The target was a secreted protein from the bacterium Dickeya, or possibly one domain of it. Its binding site had two parts: a loop with hydrophobic side chains next to a pair of aspartates, and a mostly helical surface rich in glutamate.

Target sequence: MQRISNGISSIIMLFCLLPWQVTLANTVHFPDDVKLPDDVQRFLNNAEECQYLSGEWDSSLPKSRQREIEREVNKYCKPAKKQQNELRHKYKGNRQIEDKLSEFDF

Starting binder, a 118-residue nanobody: EVQLVESGGGLVQPGRSLTLSCAASGFIPGDSVMGWYRQAPGKQRELVAAIRGGSTAYADSVKGRFTISRDNAKNSIYLQMNSLRPEDTALYYCARLGRYNLENVRVWGQGTQVTVSS

Predicted structure:
Amino acid sequence: MQRISNGISSIIMLFCLLPWQVTLANTVHFPDDVKLPDDVQRFLNNAEECQYLSGEWDSSLPKSRQREIEREVNKYCKPAKKQQNELRHKYKGNRQIEDKLSEFDF
Amino acid sequence: EVQLVESGGGLVQPGRSLTLSCAASGFIPGDSVMGWYRQAPGKQRELVAAIRGGSTAYADSVKGRFTISRDNAKNSIYLQMNSLRPEDTALYYCARLGRYNLENVRVWGQGTQVTVSS
């Protein structure tokens, strides 16, 4: 007589469509920022971190701390150098992006 | 090493104003990014305001009520908080931020408590 199975399938479907109450991150952005492609933004994040961490290394630190910093430097500097080369080819002729890439020298 | 020291926190009634100050112990380049984070009880730290040169930026939750400012001669930044609400209750941190990722914090202050309550 009854169709109980139909009701279950419909309920599951509707429940899956609700997840969008996902909390959106409340992000702070400067109104004069130029939007950059995601791959360029990832490069800038890595390159900035590489430059900052390279400045933290000091030969007077304990050797374990020196090696820890060296590992962190490699984590960011290796990808940044590779990304810079790749992005220079990908965005050849885009002056805005080329200028951003040239802010760093590895 | 640069240190950041916040002051001006306190207990205030809803709808009132409060000014936070942050003094740096050393030189902060004028083109560096400075900001204010806050951490409400049981929540993650969130950036509420940032300043870069003459440009300012705000979280949506505080836009129009909070104003960040910078006085390079005094090596200080400020947060003017108007129309305060109970949900603004938090520990407020001054911070030097990464230029390209504001979630990269280079220097944290110790924090100053702001409590908004009847």

Numbering ran sequentially along each chain, without an antibody scheme. All complexes were computer models, so every binding outcome was a prediction rather than a measurement. A script chose the substitutions and applied them to the current lead, the best design up to that point.

In the starting model, the nanobody's CDR2 gathered around F30 in the target's loop, helped by V33 from CDR1. Most of the CDR3 contacts lay on the helical surface, around target E48, E49 and Y52.

The first design, R99->I in CDR3, was predicted to be harmless, with no real gain either. Arginine had hydrogen-bonded to target E48 through its backbone, and isoleucine did the same. A main-chain bond needs no particular side chain, which probably explained the tolerance. The starting nanobody remained the current lead.

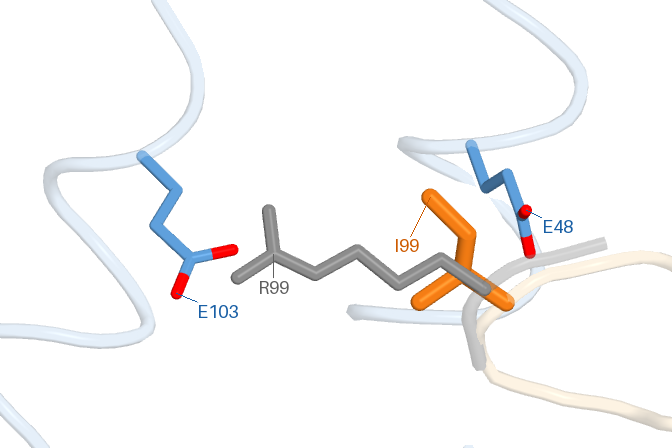
R99->I near target E48 and E103, with the old side chain in gray, the new one in orange and target residues in blue. These views use one predicted model apiece and draw its polar contacts as dashes; a bond that most other predictions lack is treated as absent in the text.

S32->A, in CDR1, made no appreciable difference to predicted binding. Neither serine nor alanine kept up a contact with the target, so the deleted hydroxyl apparently had no job at the interface. The substitution was not kept.

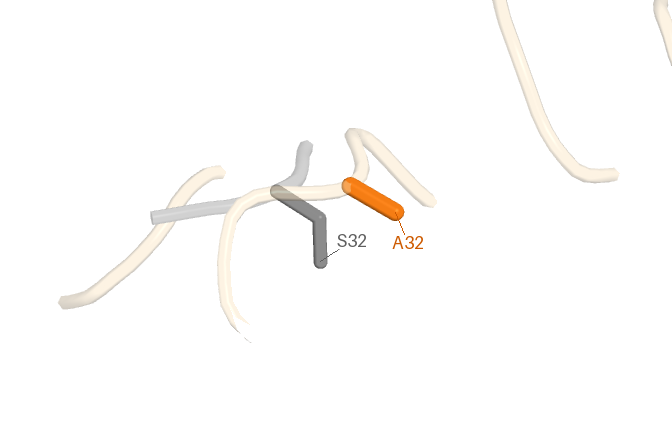
S32->A, with no target residue close enough to be drawn.

R52->K + A57->I + R106->Y was predicted to be helpful. In CDR2, lysine still lay against target F30 and kept the salt bridge to D33, though not the one to D32. The larger isoleucine covered target V28 and F30, where alanine had met H29 and F30. In CDR3, tyrosine gave up arginine's salt bridges to target E48 and E49. It instead rested against E48 and Y52, hydrogen-bonded to E49 and bonded to Y52 through its backbone.

The nanobody also shifted, drawing its L47 and A50 off the target loop while its N101 gained hydrogen bonds to target N45 and E48. A closer fit may have outweighed the lost charge pairs, although no single substitution could be credited. This design became the current lead.

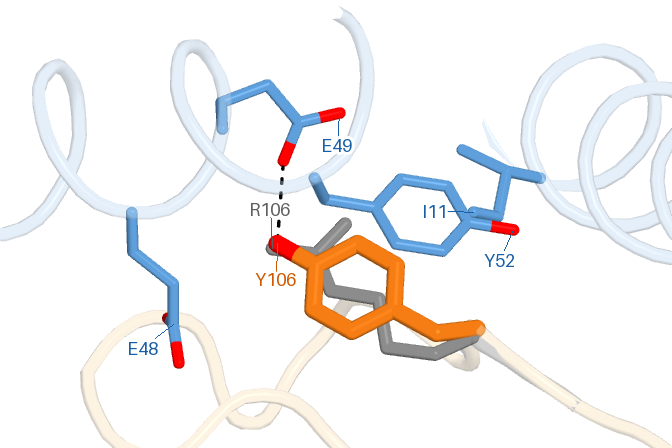
R106->Y in a superposition, beside target E48, E49 and Y52.

The CDR3 combination L102->I + E103->Y + Y106->S was predicted to be very harmful. In the current lead, binder L102 touched target V28 and F30, binder E103 had no regular partner, and Y106 spanned target E48, E49 and Y52. The variant could not be placed reliably on the target. Serine is far too small to cover the same surface as tyrosine, making it a reasonable suspect, but the other two substitutions could also have contributed.

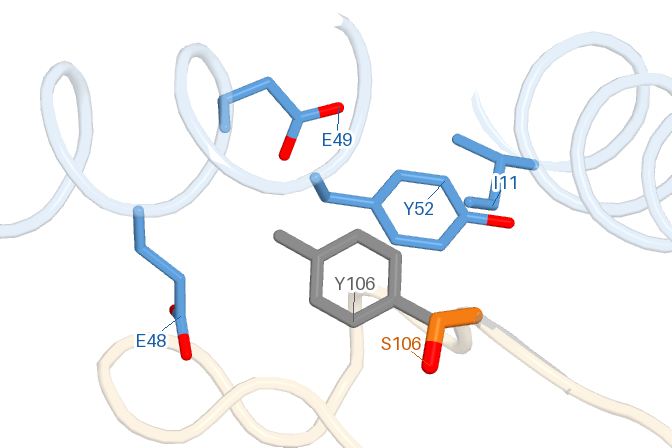
Y106->S in a superposition, with target E48, E49 and Y52.

R99->K, on its own in CDR3, came out as helpful in the prediction. In the current lead, arginine had both its backbone bond to target E48 and a salt bridge to target E103. Lysine preserved both and came close to the like charge of target K100, which would normally be a drawback. The contacts therefore did not explain the gain. K99 was carried forward.

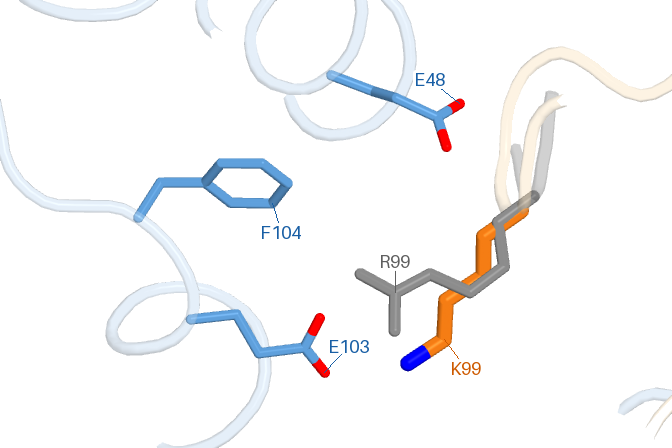
R99->K beside target E48, E103 and F104.

Predicted binding was about unchanged by L102->K. This CDR3 position exchanged a hydrophobic contact with target V28 for a salt bridge to target D33. The nanobody moved as well, pairing its K52 with target D32 but bringing its E1 near another acid, target E56. The gains and costs may have cancelled, and the current lead kept its leucine.

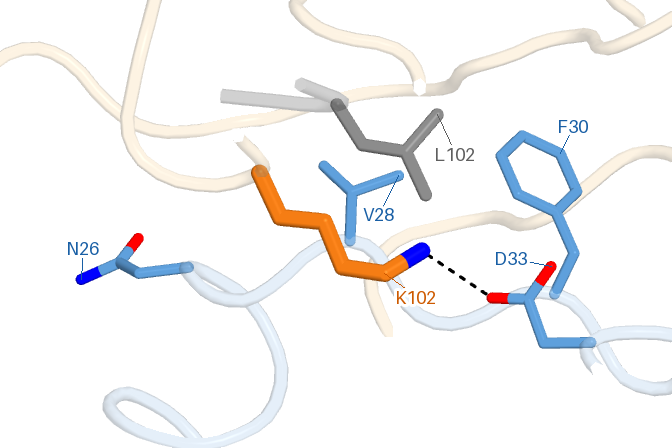
L102->K among target N26, V28, F30 and D33.

For I51->L + S55->R + Y106->F, the predicted effect was severely harmful. The CDR2 residues I51 and S55 had only grazed the target loop around F30, whereas Y106 hydrogen-bonded to target E49. Phenylalanine lacks the hydroxyl for such a bond, and arginine might have crowded the loop. With no dependable model of the new complex, neither idea could be confirmed, and the design was dropped.

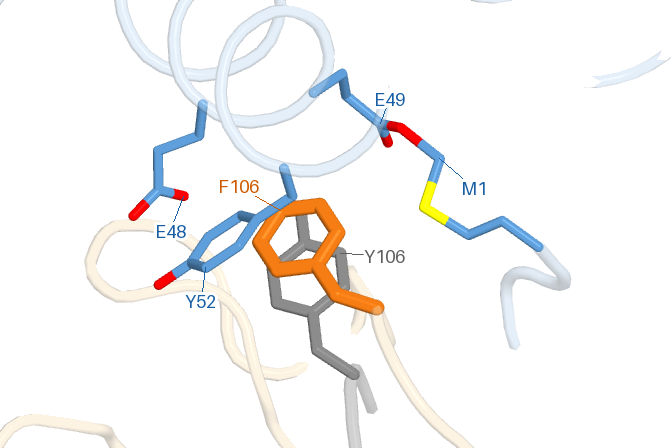
Y106->F next to target E48, E49 and Y52.

I51->M + Y100->N + N101->R was also predicted to do great harm. Binder I51 was peripheral, but the two CDR3 residues were central. Y100 nestled against target L44, E48 and F104 and hydrogen-bonded to target K100 and E103, while N101 bonded to target E48 and the backbone of N45. No convincing arrangement emerged for the variant. Removing a large ring and replacing a compact amide with a long cation plausibly dismantled this network.

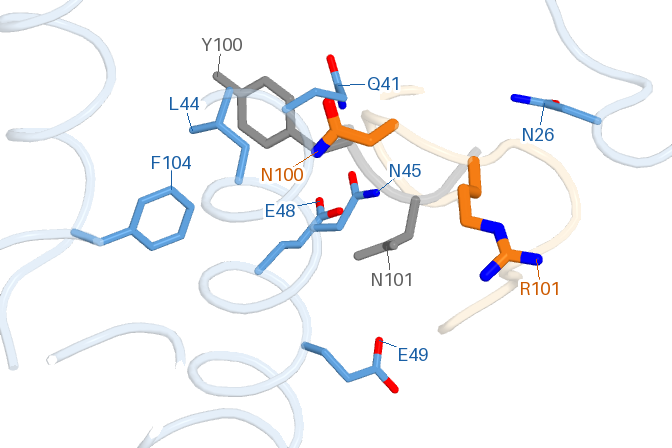
Y100->N and N101->R in a superposition, near target L44, N45, E48, E49 and F104.

With Y100->L + N104->R + Y106->S, all in CDR3, the prediction was strongly harmful. The design removed both tyrosines that lay on the helical surface, along with the asparagine that hydrogen-bonded to target E49. Its position on the target was left uncertain. Extra positive charge might seem suited to so many glutamates, but it did not rescue this combination, and the current lead stood.

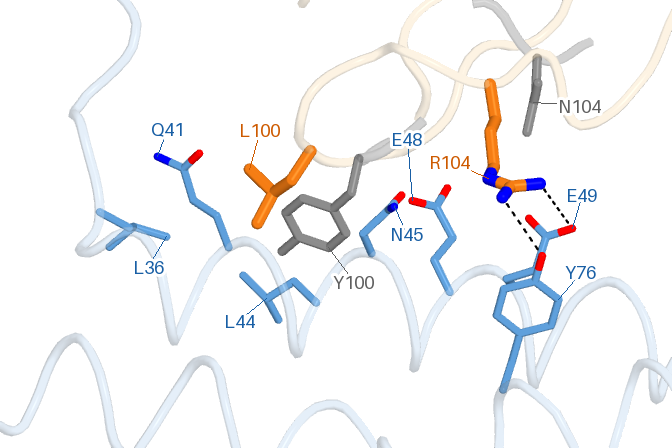
Y100->L and N104->R with target Q41, L44, N45, E48 and E49.

The single CDR3 substitution L97->D was predicted to be very harmful. Neither residue had a lasting contact with the target, yet binder N101 lost hydrogen bonds to target E48 and the backbone of N45. The damage thus seemed indirect. Leucine may have supported the shape of CDR3, whereas aspartate is costly to bury and unwelcome near an acidic surface. Leucine stayed.

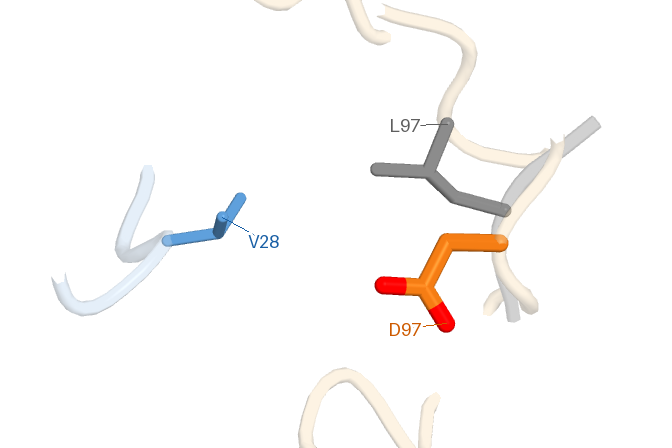
L97->D near target V28.

P29->V + L102->K + E103->D was helpful according to the prediction. Binder position 29, in CDR1, had no consistent target contact before or after. In CDR3, lysine lay along target V28 and F30 while its charged tip reached D33, and binder K52 gained a salt bridge to target D32. Binder D103, replacing a glutamate with no regular partner, hydrogen-bonded to target T27 and the backbone of V28. Elsewhere, Y106 lost its backbone bond to target Y52.

Because L102->K alone had been neutral, the shorter acid was an appealing explanation, perhaps holding its carboxylate at a better distance from the loop. It was not tested separately, however. All three substitutions entered the current lead.

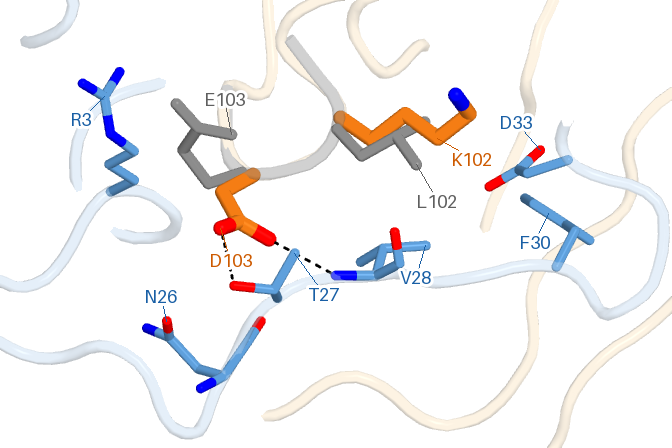
L102->K and E103->D in a superposition, alongside target T27, V28, F30 and D33.

K102->L + D103->E + Y106->R, three CDR3 reversions, was predicted to be harmful. Leucine still covered target V28 and F30 but could not pair with D33. Glutamate merely brushed target N26, losing aspartate's bonds to T27 and V28. Arginine recovered its salt bridges to target E48 and E49, yet these were not enough to offset the combined losses, and the design was set aside.

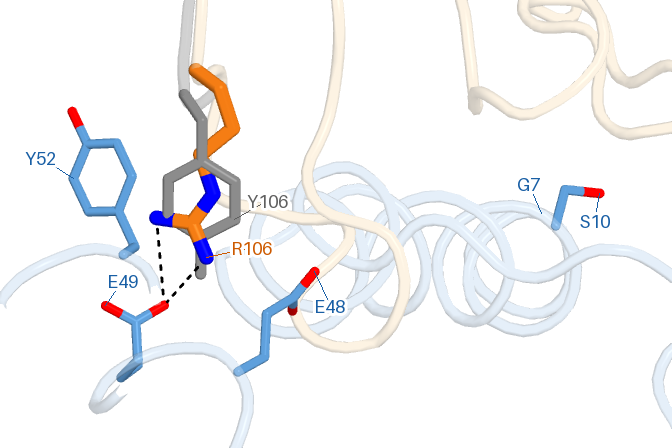
Y106->R facing target E48, E49 and Y52.

Alone, K102->L was predicted to be harmless. Contact with target V28 and F30 survived, while the salt bridges from binder 102 to target D33 and from binder K52 to target D32 disappeared. Those charge pairs apparently added little, which pointed to position 103, position 106 or both as the source of the previous design's decline. The current lead retained K102.

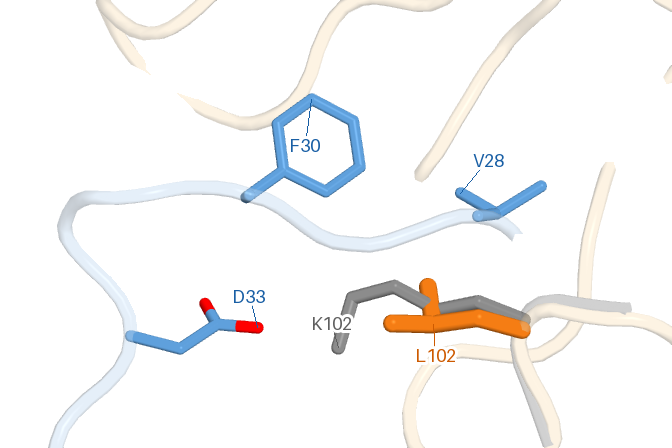
K102->L beside target V28, F30 and D33.

A large harmful effect was predicted for L97->R + Y100->D + Y106->W. In the current lead's CDR3, L97 now touched target V28, and both tyrosines lay against target E48. The variant gave no trustworthy complex, so only chemistry offered clues. Arginine put a charge at a hydrophobic position, aspartate placed an acid near the target's glutamates, and tryptophan demanded more room than tyrosine. None was adopted.

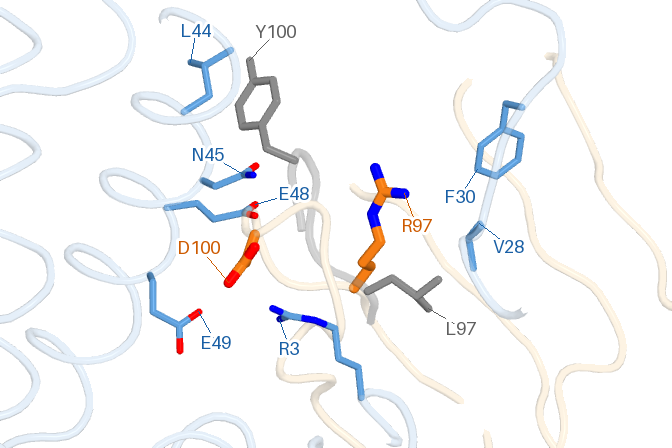
Y100->D and L97->R in a superposition, with target V28, F30, L44 and E48.

I57->L + N101->K + D103->S was predicted to be highly harmful. In CDR2, leucine kept isoleucine's contacts with target V28 and F30. In CDR3, lysine retained the backbone bond to target E48 and gained a salt bridge to E49, but lost asparagine's side-chain bonds to N45 and E48. Serine only skimmed target N26 and T27, and the nanobody shifted. The missing hydrogen bonds on both parts of the site seemed the likeliest cause, and the current lead was unchanged.

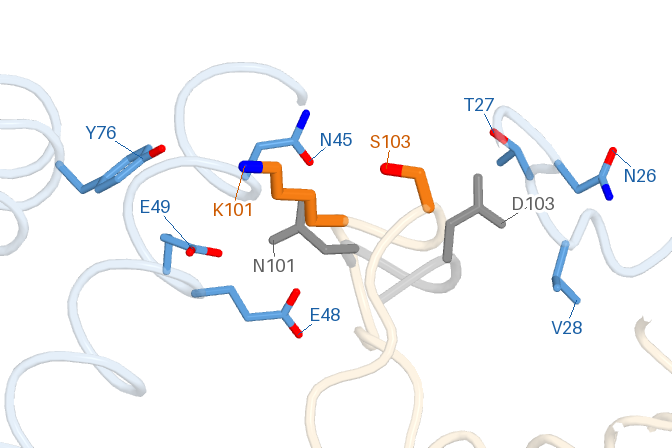
N101->K and D103->S near target T27, V28, N45, E48 and E49.

The prediction for V29->P + N104->S + Y106->R was harmful. Binder position 29 again had no stable contact. Serine hardly reached target E49, to which N104 had hydrogen-bonded, and arginine replaced tyrosine's contacts with target E48 and E49 with salt bridges. As the nanobody moved, the side chain of its N101 switched from target E48 to E49. The result fitted a preference for tyrosine at 106, without isolating it.

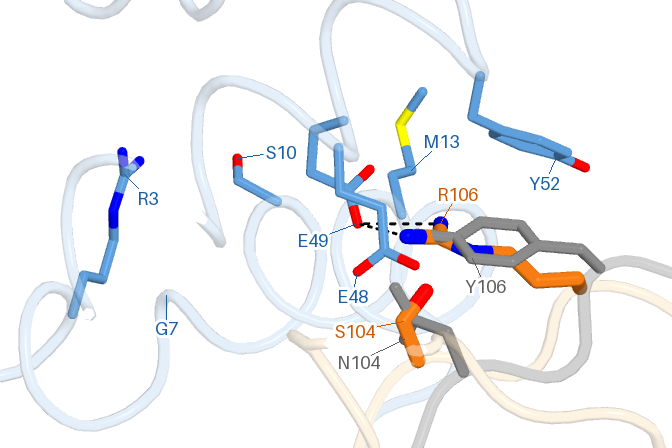
Y106->R and N104->S alongside target E48, E49 and Y52.

The best design overall therefore carried P29->V + R52->K + A57->I + R99->K + L102->K + E103->D + R106->Y. Its predicted binding was far better than that of the starting nanobody, and its interface was modelled with confidence.

Final sequence: EVQLVESGGGLVQPGRSLTLSCAASGFIVGDSVMGWYRQAPGKQRELVAAIKGGSTIYADSVKGRFTISRDNAKNSIYLQMNSLRPEDTALYYCARLGKYNKDNVYVWGQGTQVTVSS

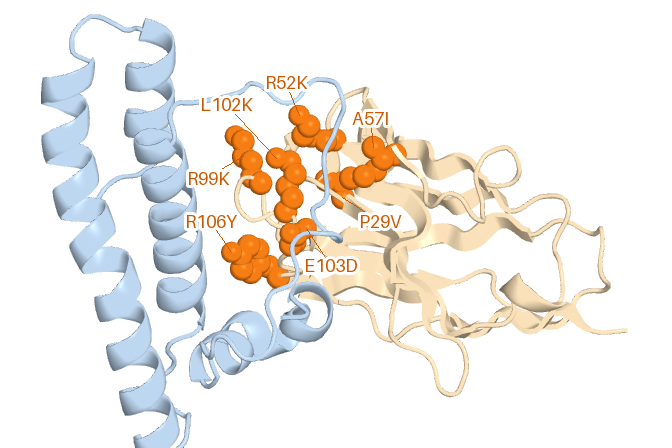
The whole final complex, with the target in pale blue, the binder in pale orange and side chains that differ from the start as orange spheres.

On the target's loop, the predictions favored a hydrophobic cover for V28 and F30, supplied by binder V33, A50, I57 and L97 and the carbon chains of K52 and K102. Binder position 102 accepted leucine or lysine about equally. The best design also had a short acid at 103, hydrogen-bonded to target T27 and the backbone of V28.

On the helical surface, they favored tyrosines at binder 100 and 106 and asparagines at 101 and 104, combining ring packing with hydrogen bonds around target E48 and E49. That evidence came from combined substitutions, whereas single ones supported lysine over arginine at 99 and warned strongly against aspartate at 97. Beyond that buried-looking acid, the changes to avoid were those that gave up the CDR3 rings and amides, even in exchange for new salt bridges to the target's glutamates.